# Design review: a minibinder against a Verrucomicrobiota pyrophosphokinase

The starting design is a 69-residue minibinder that lays its first strand alongside a target strand and rests its first helix on the neighbouring surface. The target is 2-amino-4-hydroxy-6-hydroxymethyldihydropteridine pyrophosphokinase from a Verrucomicrobiota bacterium. Every structure and binding outcome here comes from computation, not measurement.

Target sequence: MRCGIGLGSNIENRLAHLRMGCKKTHLLNETGPPIRASSIYETAPVDCQPGTMPYLNAVLEINFRGPPLALLDRLLEIEKAMGRPSERPRNSSRIIDLDVLYAGNLVLNNPEIIIPHPRINRRRFVLTPLAEISPDLVLPGQMRSVRSILESLEDPEQVTRLDVPLFDRE

Starting design: MSDEYDLRMTFAGQTLVVKQPGKPSPEQEAALAKVIVLADDDRALSDEEIAEIERVLRALGFNATITRN

Predicted starting complex, target first:
Amino acid sequence: MRCGIGLGSNIENRLAHLRMGCKKTHLLNETGPPIRASSIYETAPVDCQPGTMPYLNAVLEINFRGPPLALLDRLLEIEKAMGRPSERPRNSSRIIDLDVLYAGNLVLNNPEIIIPHPRINRRRFVLTPLAEISPDLVLPGQMRSVRSILESLEDPEQVTRLDVPLFDRE
Amino acid sequence: MSDEYDLRMTFAGQTLVVKQPGKPSPEQEAALAKVIVLADDDRALSDEEIAEIERVLRALGFNATITRN
């Protein structure tokens, strides 16, 4: 099945963390249509608290044929392997956030995860990169495409595309 | 209490529903992986194939059905 994965980072070297998360997540890809990777987007924080870093976000679409909880477990392993910020105590926030956005036509309700992700249609920082790679996608339970939902979205967040690739070739 | 695991897939005009109270066991996950791969092939199943899939999943403890849309 075609699975959409949301990537986010707001701690330390955000770009390097996002690219490493993308590289590790890409290795989960199985036989099927080519992967799709969005540009990198920056979301300005809504509040003005000092020291808050804006998120960098991207979306990666891969082929995965396992059960949805197995996909979640693989993403949690990647987050754990990438660890915490180097100068933070144990139990600090993760340096990369990896979320299952959707998994083919599958709908899952479970205490550990809800698929499709319940907040996709309310978040410009998810819809913007997703519309770049899959504008005509209609998720289970939706009547409108990702592009159509994004165009009507009332989310106040400002999302800016960066001119740097998600996959680092250098 | 509601089922804590509630999975649905639509394929080839058919809908698979798999429910149970708790998290699937490793044996249940392995059986479910095979059924997900079959559903991903997006072909119509015969009545005999549906009955066999339902029997296998139910024997593992799932509340499982495949219905034609």

On the binder strand, Asp6 and Arg8 pair backbone to backbone with target Asn109 and Val107, and the Thr10 backbone hydrogen-bonds to target Asn105. Binder Tyr5, Leu7 and Met9 cover a hydrophobic patch of target Pro68, Leu69, Leu106 and Leu108, while binder Glu4 lies against target Pro111.

From a binder loop, Lys23 touches target Leu69 and forms a salt bridge with target Glu112. On the binder helix, Glu29, Ala33 and Ile36 gather around target Pro67, and Val37 meets target Arg65. Binder Ile36 and Asp40 both contact target Met1, with Asp40 hydrogen-bonding to its backbone.

Each candidate is built on the running best, initially this design, and compared with it.

## Candidate 1

When p.Asp6Tyr/p.Lys23Ala/p.Ala33Gln is introduced, the predicted complex is far weaker. The binder has no reliable placement, so its new contacts are unknown. Alanine cannot keep the salt bridge between binder Lys23 and target Glu112, which is one plausible cost. The larger side chains near target Asn109 and Pro67 may also contribute.

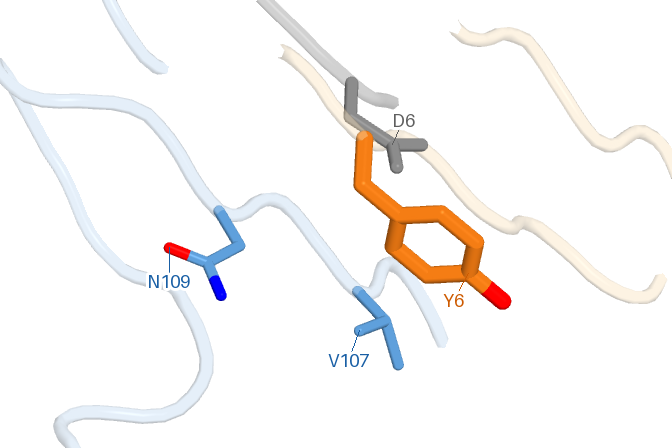
Binder p.Asp6Tyr is shown with the old side chain gray, the new one orange, and target Val107 and Asn109 blue. Dashes in these pictures mark polar contacts in a single prediction; the description keeps to bonds found in a majority of the models.

## Candidate 2

With p.Thr10Met/p.Asp40Glu, predicted binding stays put, and neither replacement is kept. Binder Met10 only grazes target Asn105, where threonine makes a backbone hydrogen bond. Binder Glu40 preserves both the packing and the hydrogen bond at target Met1, suggesting that this site accepts a carboxylate on either length of side chain.

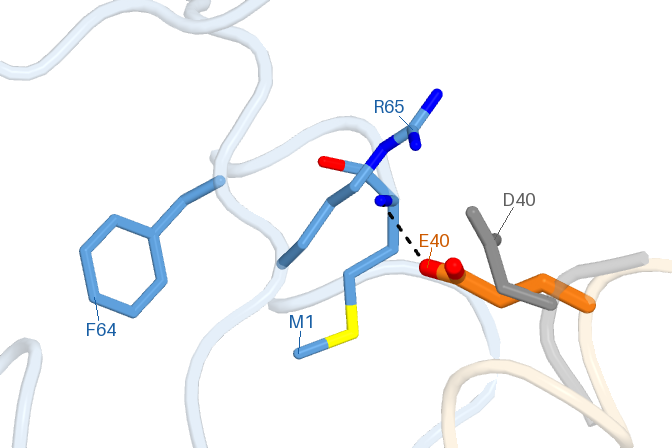
Binder p.Asp40Glu is shown with target Met1, Phe64 and Arg65.

## Candidate 3

With p.Thr10Tyr/p.Ala33Met/p.Ile36Ala in place, the binder is predicted to underperform the running best. The pose shifts: binder Tyr10 reaches target Val107, Pro140 and Gly141, and binder Met33 adds target Gly66. However, binder Ala36 gives up target Pro67 and scarcely reaches Met1, while binder Tyr5 and Lys23 leave target Leu69 and binder Leu7 leaves target Pro68. The added contacts seem a poor exchange for this central hydrophobic packing.

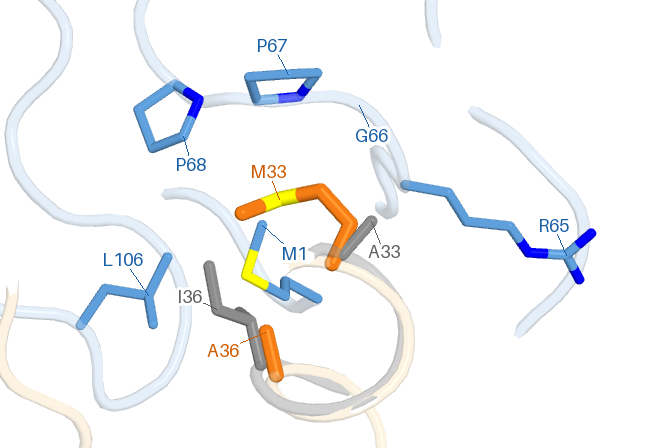
Binder p.Ala33Met/p.Ile36Ala is shown near target Met1, Gly66, Pro67 and Leu106, with the old binder laid onto the new pose.

## Candidate 4

Introducing p.Asp40Tyr/p.Asp41Tyr makes the modelled complex much weaker, with no dependable pose. In the running best, binder Asp40 hydrogen-bonds to the backbone of target Met1, whereas binder Asp41 has no steady partner. Trading that bonded carboxylate for a bulky ring is a likely cost, although the replacements are not tested separately.

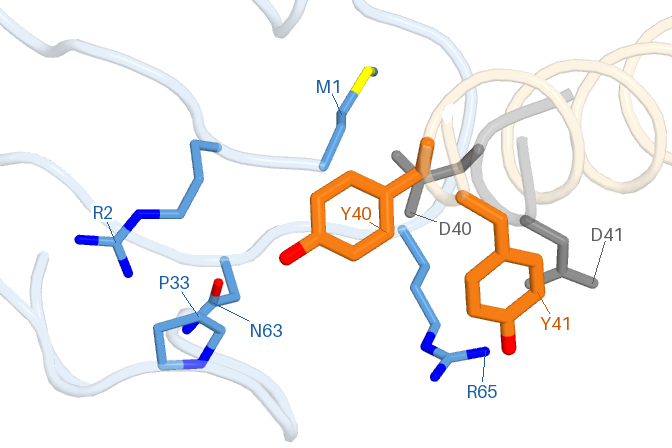
Binder p.Asp40Tyr/p.Asp41Tyr is shown with target Met1, Arg2, Pro33, Asn63 and Arg65.

## Candidate 5

With p.Glu4Leu/p.Ala12Pro, predicted binding goes up, and both replacements are carried forward. Binder Leu4 rests on target Pro111 as glutamate does, but a nonpolar side chain may suit that ring better. Binder residue 12 has no steady target contact before or after, so any benefit from proline might come from stiffening its loop. Elsewhere, binder Leu7 trades target Pro68 for Leu108, and binder Ile36 gains target Leu106.

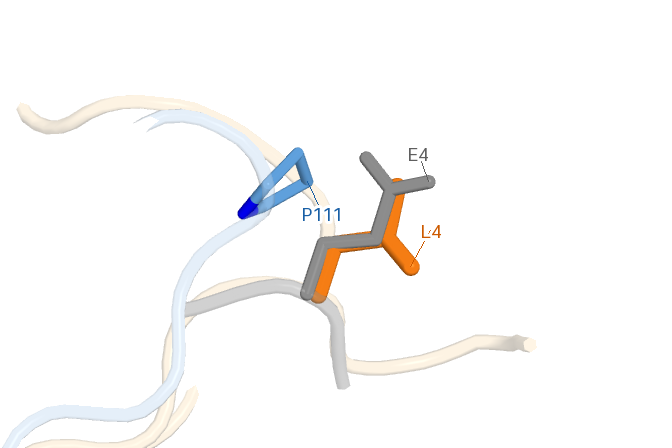
Binder p.Glu4Leu is shown beside target Pro111.

## Candidate 6

Carrying p.Arg8Gln/p.Met9Ile, the binder is expected to bind less well than the running best. Binder residue 8 keeps its backbone pairing with target Val107, and residue 9 still lies against target Leu106. The contacts do not explain the decline.

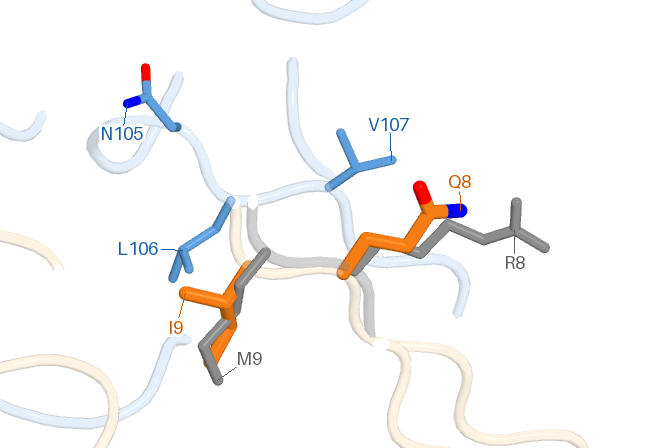
Binder p.Arg8Gln/p.Met9Ile is shown with target Asn105, Leu106 and Val107.

## Candidate 7

When p.Asp6Glu/p.Met9Ile/p.Lys23Arg is introduced, the predicted complex is tighter, and this becomes the running best. Where binder Lys23 pairs only with target Glu112, Arg23 bridges target Asp73 and Glu112 and lies against Leu69. Its broad guanidinium group plausibly suits this pair of acids, though its effect is not isolated.

Binder Glu6 and Ile9 keep their predecessors' contacts, and binder Arg8 gains packing on target Val107. Since Ile9 appears here too, the decline in candidate 6 may owe more to losing Arg8.

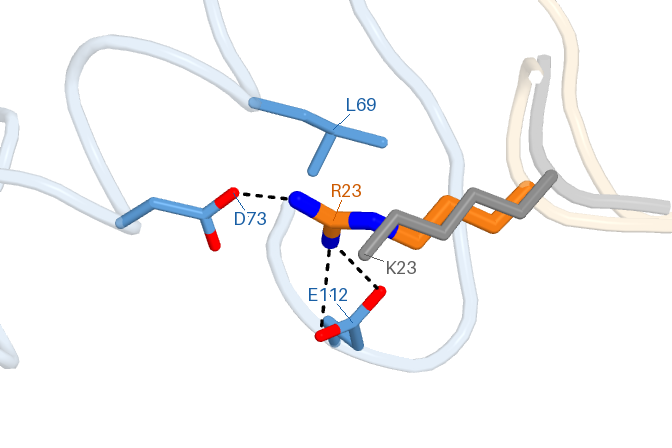
Binder p.Lys23Arg is shown with target Leu69, Asp73 and Glu112.

## Candidate 8

Computed binding rises with p.Thr10Pro/p.Asp42Gly, and both replacements join the running best. Binder Pro10 exchanges threonine's backbone hydrogen bond to target Asn105 for packing against target Asn105 and Leu106. Its ring may extend the nonpolar surface and steady the strand. Binder residue 42 makes no lasting target contact in either form. The gain comes despite binder Glu29 now sitting near the like-charged target Asp73.

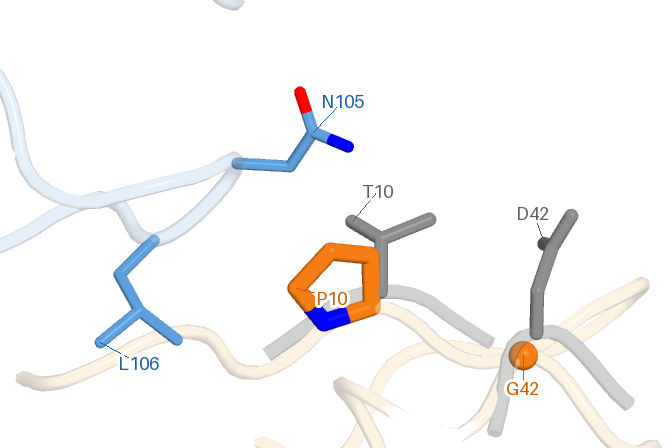
Binder p.Thr10Pro/p.Asp42Gly is shown with target Asn105 and Leu106.

## Candidate 9

With p.Arg23Tyr/p.Ile36Leu in place, the binder is predicted to fall far short of the running best. Binder Tyr23 touches target Leu69, Asn110 and Glu112, but its neutral ring cannot replace the salt bridges to target Asp73 and Glu112. Binder Leu36 trades target Met1 for Gly66, and binder Glu29 and Val37 lose their packing on target Pro67 and Arg65. The missing positive charge is a likely cause, perhaps compounded by the looser helix contact.

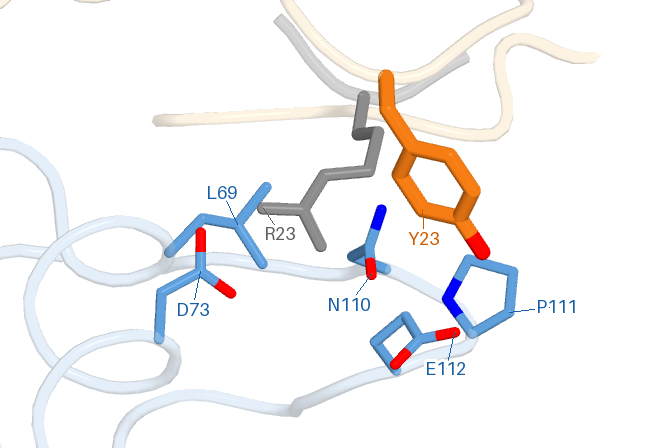
Binder p.Arg23Tyr is shown with target Leu69, Asp73, Asn110 and Glu112.

## Candidate 10

Once p.Tyr5Glu/p.Ile9Ser is introduced, the modelled complex is far weaker and its arrangement uncertain. In the running best, binder Tyr5 covers target Leu69, Leu108 and Asn110, and binder Ile9 covers target Leu106. A charged residue and a small polar one probably make poor partners for these leucines.

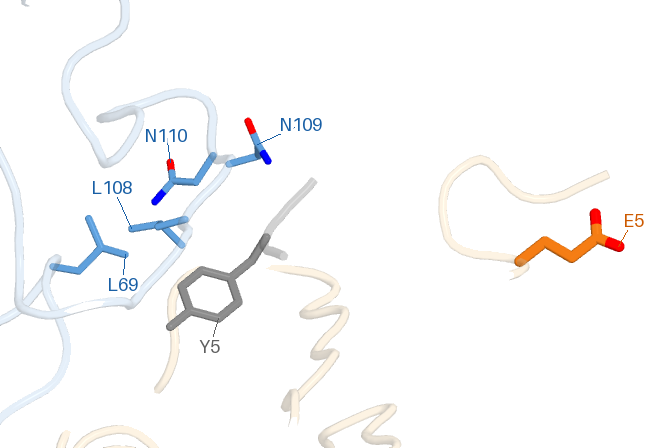
Binder p.Tyr5Glu is shown near target Leu69, Leu108 and Asn110, with the candidate laid onto the earlier design's pose.

## Candidate 11

With p.Leu7Tyr/p.Ala33Thr, predicted binding drops sharply. Binder Leu7 nestles among target Pro68, Leu106 and Leu108, but tyrosine retains only Leu108. Its neighbours rearrange too: binder Leu4 loses target Pro111, and binder Tyr5 leaves target Leu108 for Pro111 and Glu112. Binder Thr33 rests on target Gly66, which alanine only brushes. The pattern suggests that the ring at position 7 fits poorly and disturbs the strand.

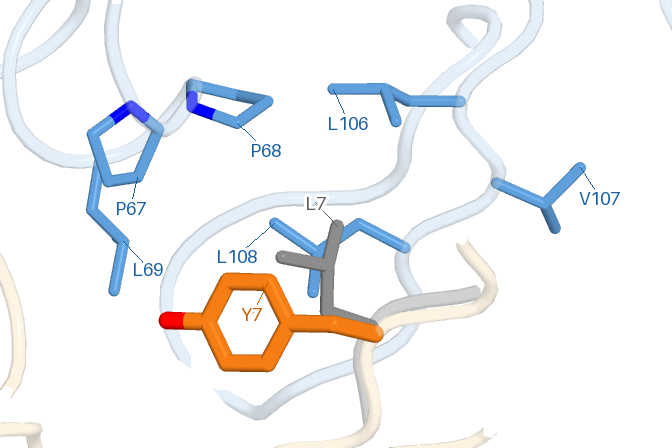
Binder p.Leu7Tyr is shown with target Pro68, Leu106 and Leu108.

## Candidate 12

With p.Glu6Arg/p.Arg23Leu in place, the binder trails the running best in predicted binding. Binder Arg6 keeps the backbone pairing with target Asn109 and adds packing there. Binder Leu23 touches target Asn110 and Glu112 but forms no salt bridge, and binder Leu7 loses target Leu106. A new salt bridge from binder Asp41 to target Arg65 apparently does not make up the difference. Charge at position 23 again seems to matter.

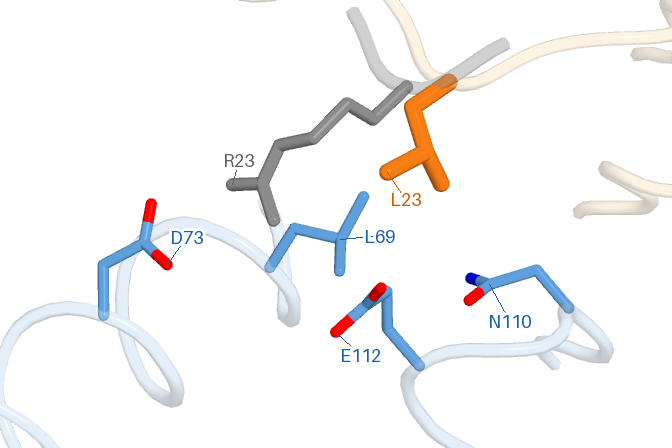
Binder p.Arg23Leu is shown with target Leu69, Asp73, Asn110 and Glu112.

## Candidate 13

When p.Ala33His/p.Asp41Glu is introduced, the predicted complex is about as tight as before, and the running best stands. Binder His33 lies against target Arg65, Gly66 and Pro67, which alanine only skims, and hydrogen-bonds to the Arg65 backbone. Binder Glu41 finds no steady partner, and binder Glu29 loses target Pro67. Extra contact with this target loop seems to bring little net benefit.

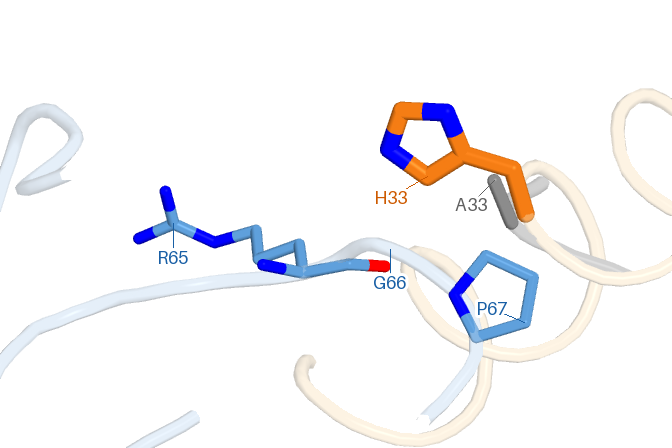
Binder p.Ala33His is shown with target Arg65, Gly66 and Pro67.

## Candidate 14

Modelled binding goes down with p.Leu7Ile/p.Asp40Val. Binder Ile7 keeps target Leu108 but loses Pro68 and Leu106, suggesting that shape matters here as well as hydrophobicity. Binder Val40 still touches target Met1, but its side chain cannot hydrogen-bond to the backbone. Either loss could account for the result.

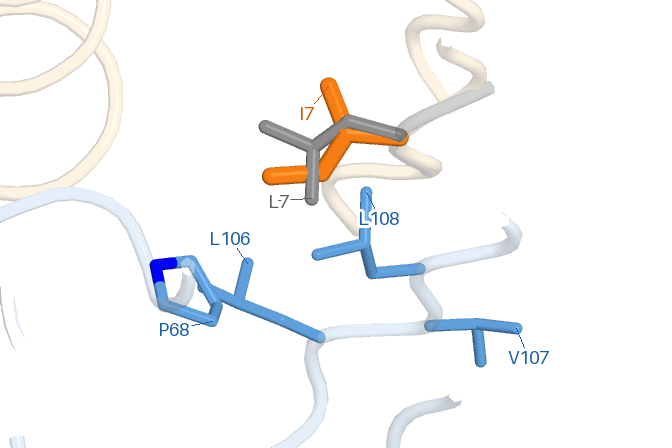
Binder p.Leu7Ile is shown with target Pro68, Leu106, Val107 and Leu108.

## Candidate 15

Bearing p.Leu4Phe/p.Leu7Glu/p.Leu32Phe, the binder is expected to underperform the running best by a wide margin. No trustworthy pose emerges. Binder Glu7 would put a charge among target Pro68, Leu106 and Leu108, which is probably costly. The phenylalanines might also crowd target Pro111 and Pro67, where binder Leu4 and Leu32 sit in the running best.

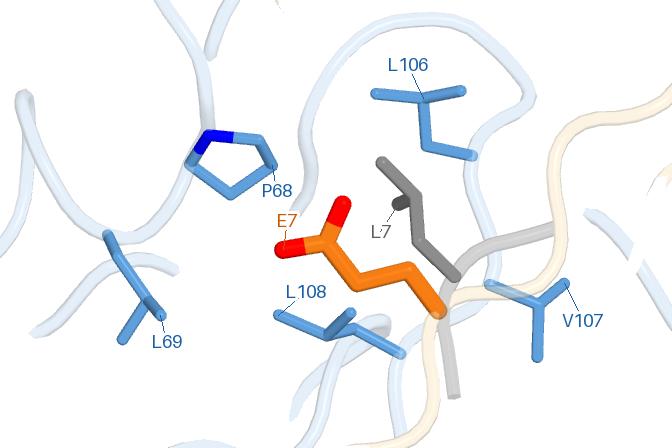
Binder p.Leu7Glu is shown with target Pro68, Leu69, Leu106 and Leu108.

## Candidate 16

Introducing p.Tyr5Gln/p.Leu7Met/p.Ile36Lys leaves the computed complex far weaker, without a reliable binding position. Binder Gln5 removes the ring that covers target Leu69 and Leu108, and binder Met7 replaces branched leucine with a flexible chain. Binder Lys36 would bring charge to target Met1, Pro67 and Leu106. Hydrophobic packing probably suffers on both strand and helix.

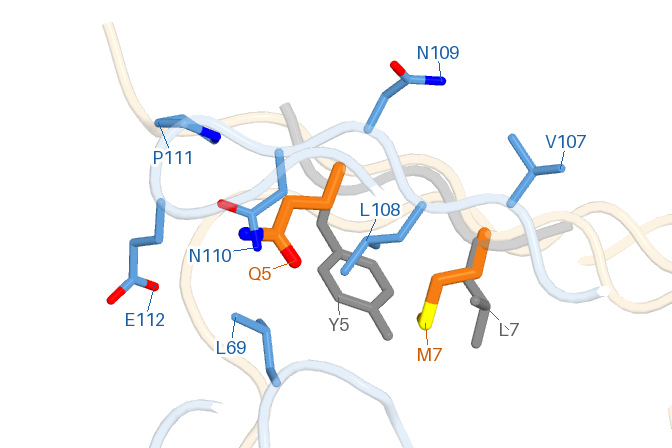
Binder p.Tyr5Gln/p.Leu7Met is shown near target Leu69, Leu108 and Asn110, with the candidate laid onto the earlier design's pose.

## Candidate 17

With p.Tyr5Lys/p.Leu7Phe, predicted binding falls steeply, and the binder cannot be placed with confidence. Binder Lys5 offers a charged chain where tyrosine presents a flat ring to target Leu69 and Leu108. Binder Phe7 remains hydrophobic but, like tyrosine at that position, may be too bulky for the space beside target Pro68 and Leu106.

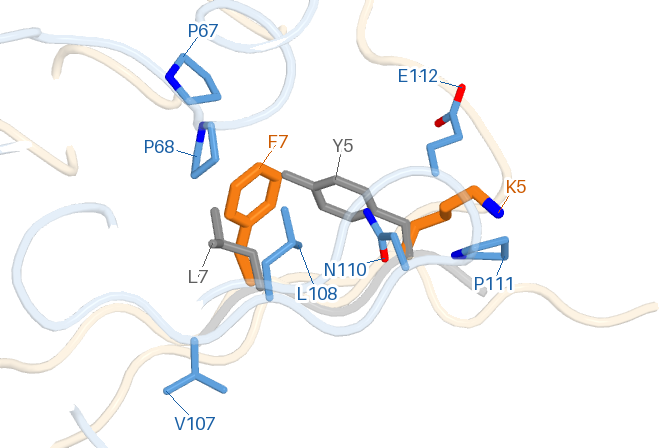
Binder p.Tyr5Lys/p.Leu7Phe is shown with target Pro68, Leu108, Asn110 and Glu112.

## Candidate 18

With p.Tyr5Phe/p.Leu7Arg in place, the binder is predicted to lag far behind the running best. Its pose is unresolved. Binder Phe5 keeps an aromatic ring for target Leu69 and Leu108, so suspicion falls mainly on binder Arg7, a long, charged side chain in leucine's nonpolar site. Whether phenylalanine alone is tolerated remains open.

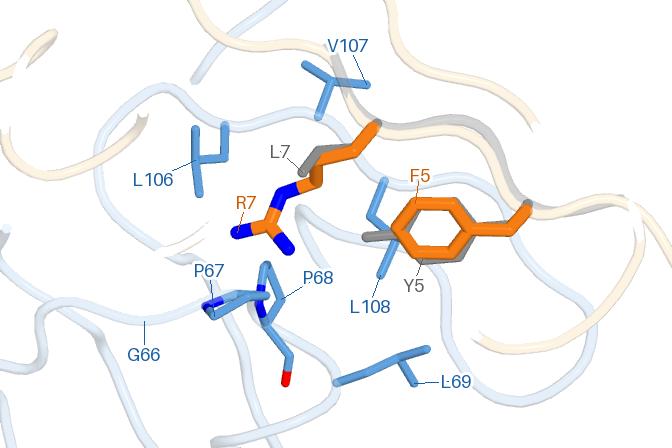
Binder p.Tyr5Phe/p.Leu7Arg is shown near target Pro68, Leu69, Leu106 and Leu108, with the candidate laid onto the earlier design's pose.

## Candidate 19

When p.Glu29Asp/p.Ala33Lys/p.Ile36Leu is introduced, the complex is essentially no different in predicted strength, and the replacements are not kept. Binder Asp29 stays on target Pro67. Binder Lys33 gains a salt bridge with target Glu30 and lies along target Arg65 and Gly66. Binder Leu36 keeps target Pro67 and Leu106 but loses Met1. Leucine's acceptability here points to the loss of binder Arg23 as the larger problem in candidate 9.

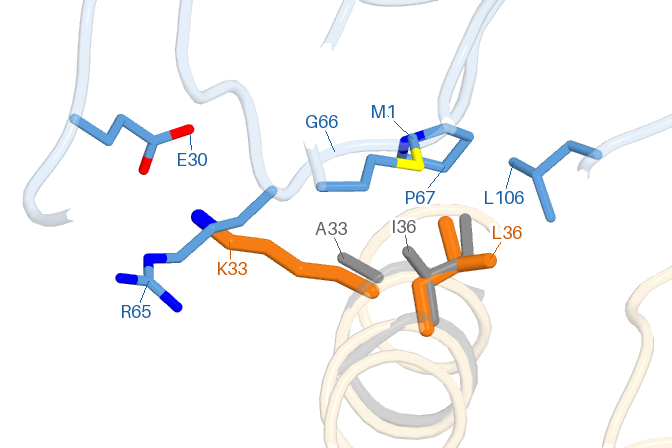
Binder p.Ala33Lys/p.Ile36Leu is shown with target Met1, Glu30, Arg65, Pro67 and Leu106.

## The resulting design

The best design overall is candidate 8, with a confidently modelled interface and far better predicted binding than the start. It carries p.Glu4Leu/p.Asp6Glu/p.Met9Ile/p.Thr10Pro/p.Ala12Pro/p.Lys23Arg/p.Asp42Gly.

Final sequence: MSDLYELRIPFPGQTLVVKQPGRPSPEQEAALAKVIVLADDGRALSDEEIAEIERVLRALGFNATITRN

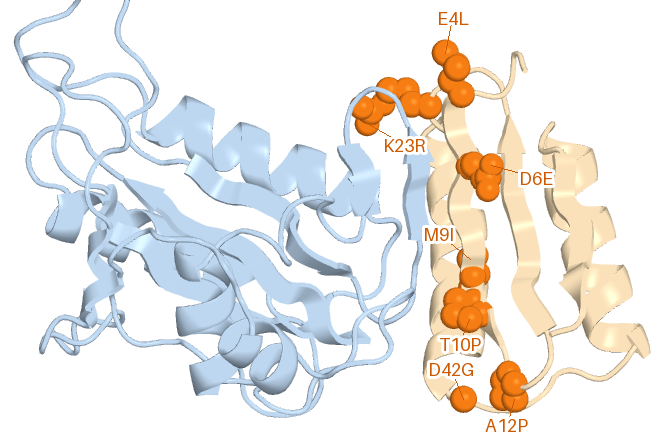
The whole final complex is shown with the target pale blue, the binder pale orange, and side chains that differ from the start as orange spheres.

## What this target wants from a binder

Every candidate combines replacements, so preferences at single positions are inferences. The predictions favor a binder strand whose positions 6 and 8 pair through the backbone with target Asn109 and Val107, while Tyr5, Leu7 and a nonpolar residue 9 cover the target's leucine patch. Binder Leu7 looks especially demanding, since every candidate replacing it fares worse, whether with an aromatic, a charged or another nonpolar residue. Binder Leu4 and Pro10 arrive in improved designs and offer nonpolar contact at either end, against target Pro111 and Leu106.

Beyond the strand, the predictions favor binder Arg23 spanning target Asp73 and Glu112. On the binder helix, they favor isoleucine or leucine at 36 against target Pro67 and Leu106, and aspartate or glutamate at 40 for the backbone of target Met1. Enlarging binder Ala33 can add contacts but brings no evident gain.

The predictions argue against charge or rings at binder position 7, polar replacements for the hydrophobic surfaces at 5 and 9, a neutral residue at 23, a small or charged residue at 36, and loss of the carboxylate at 40.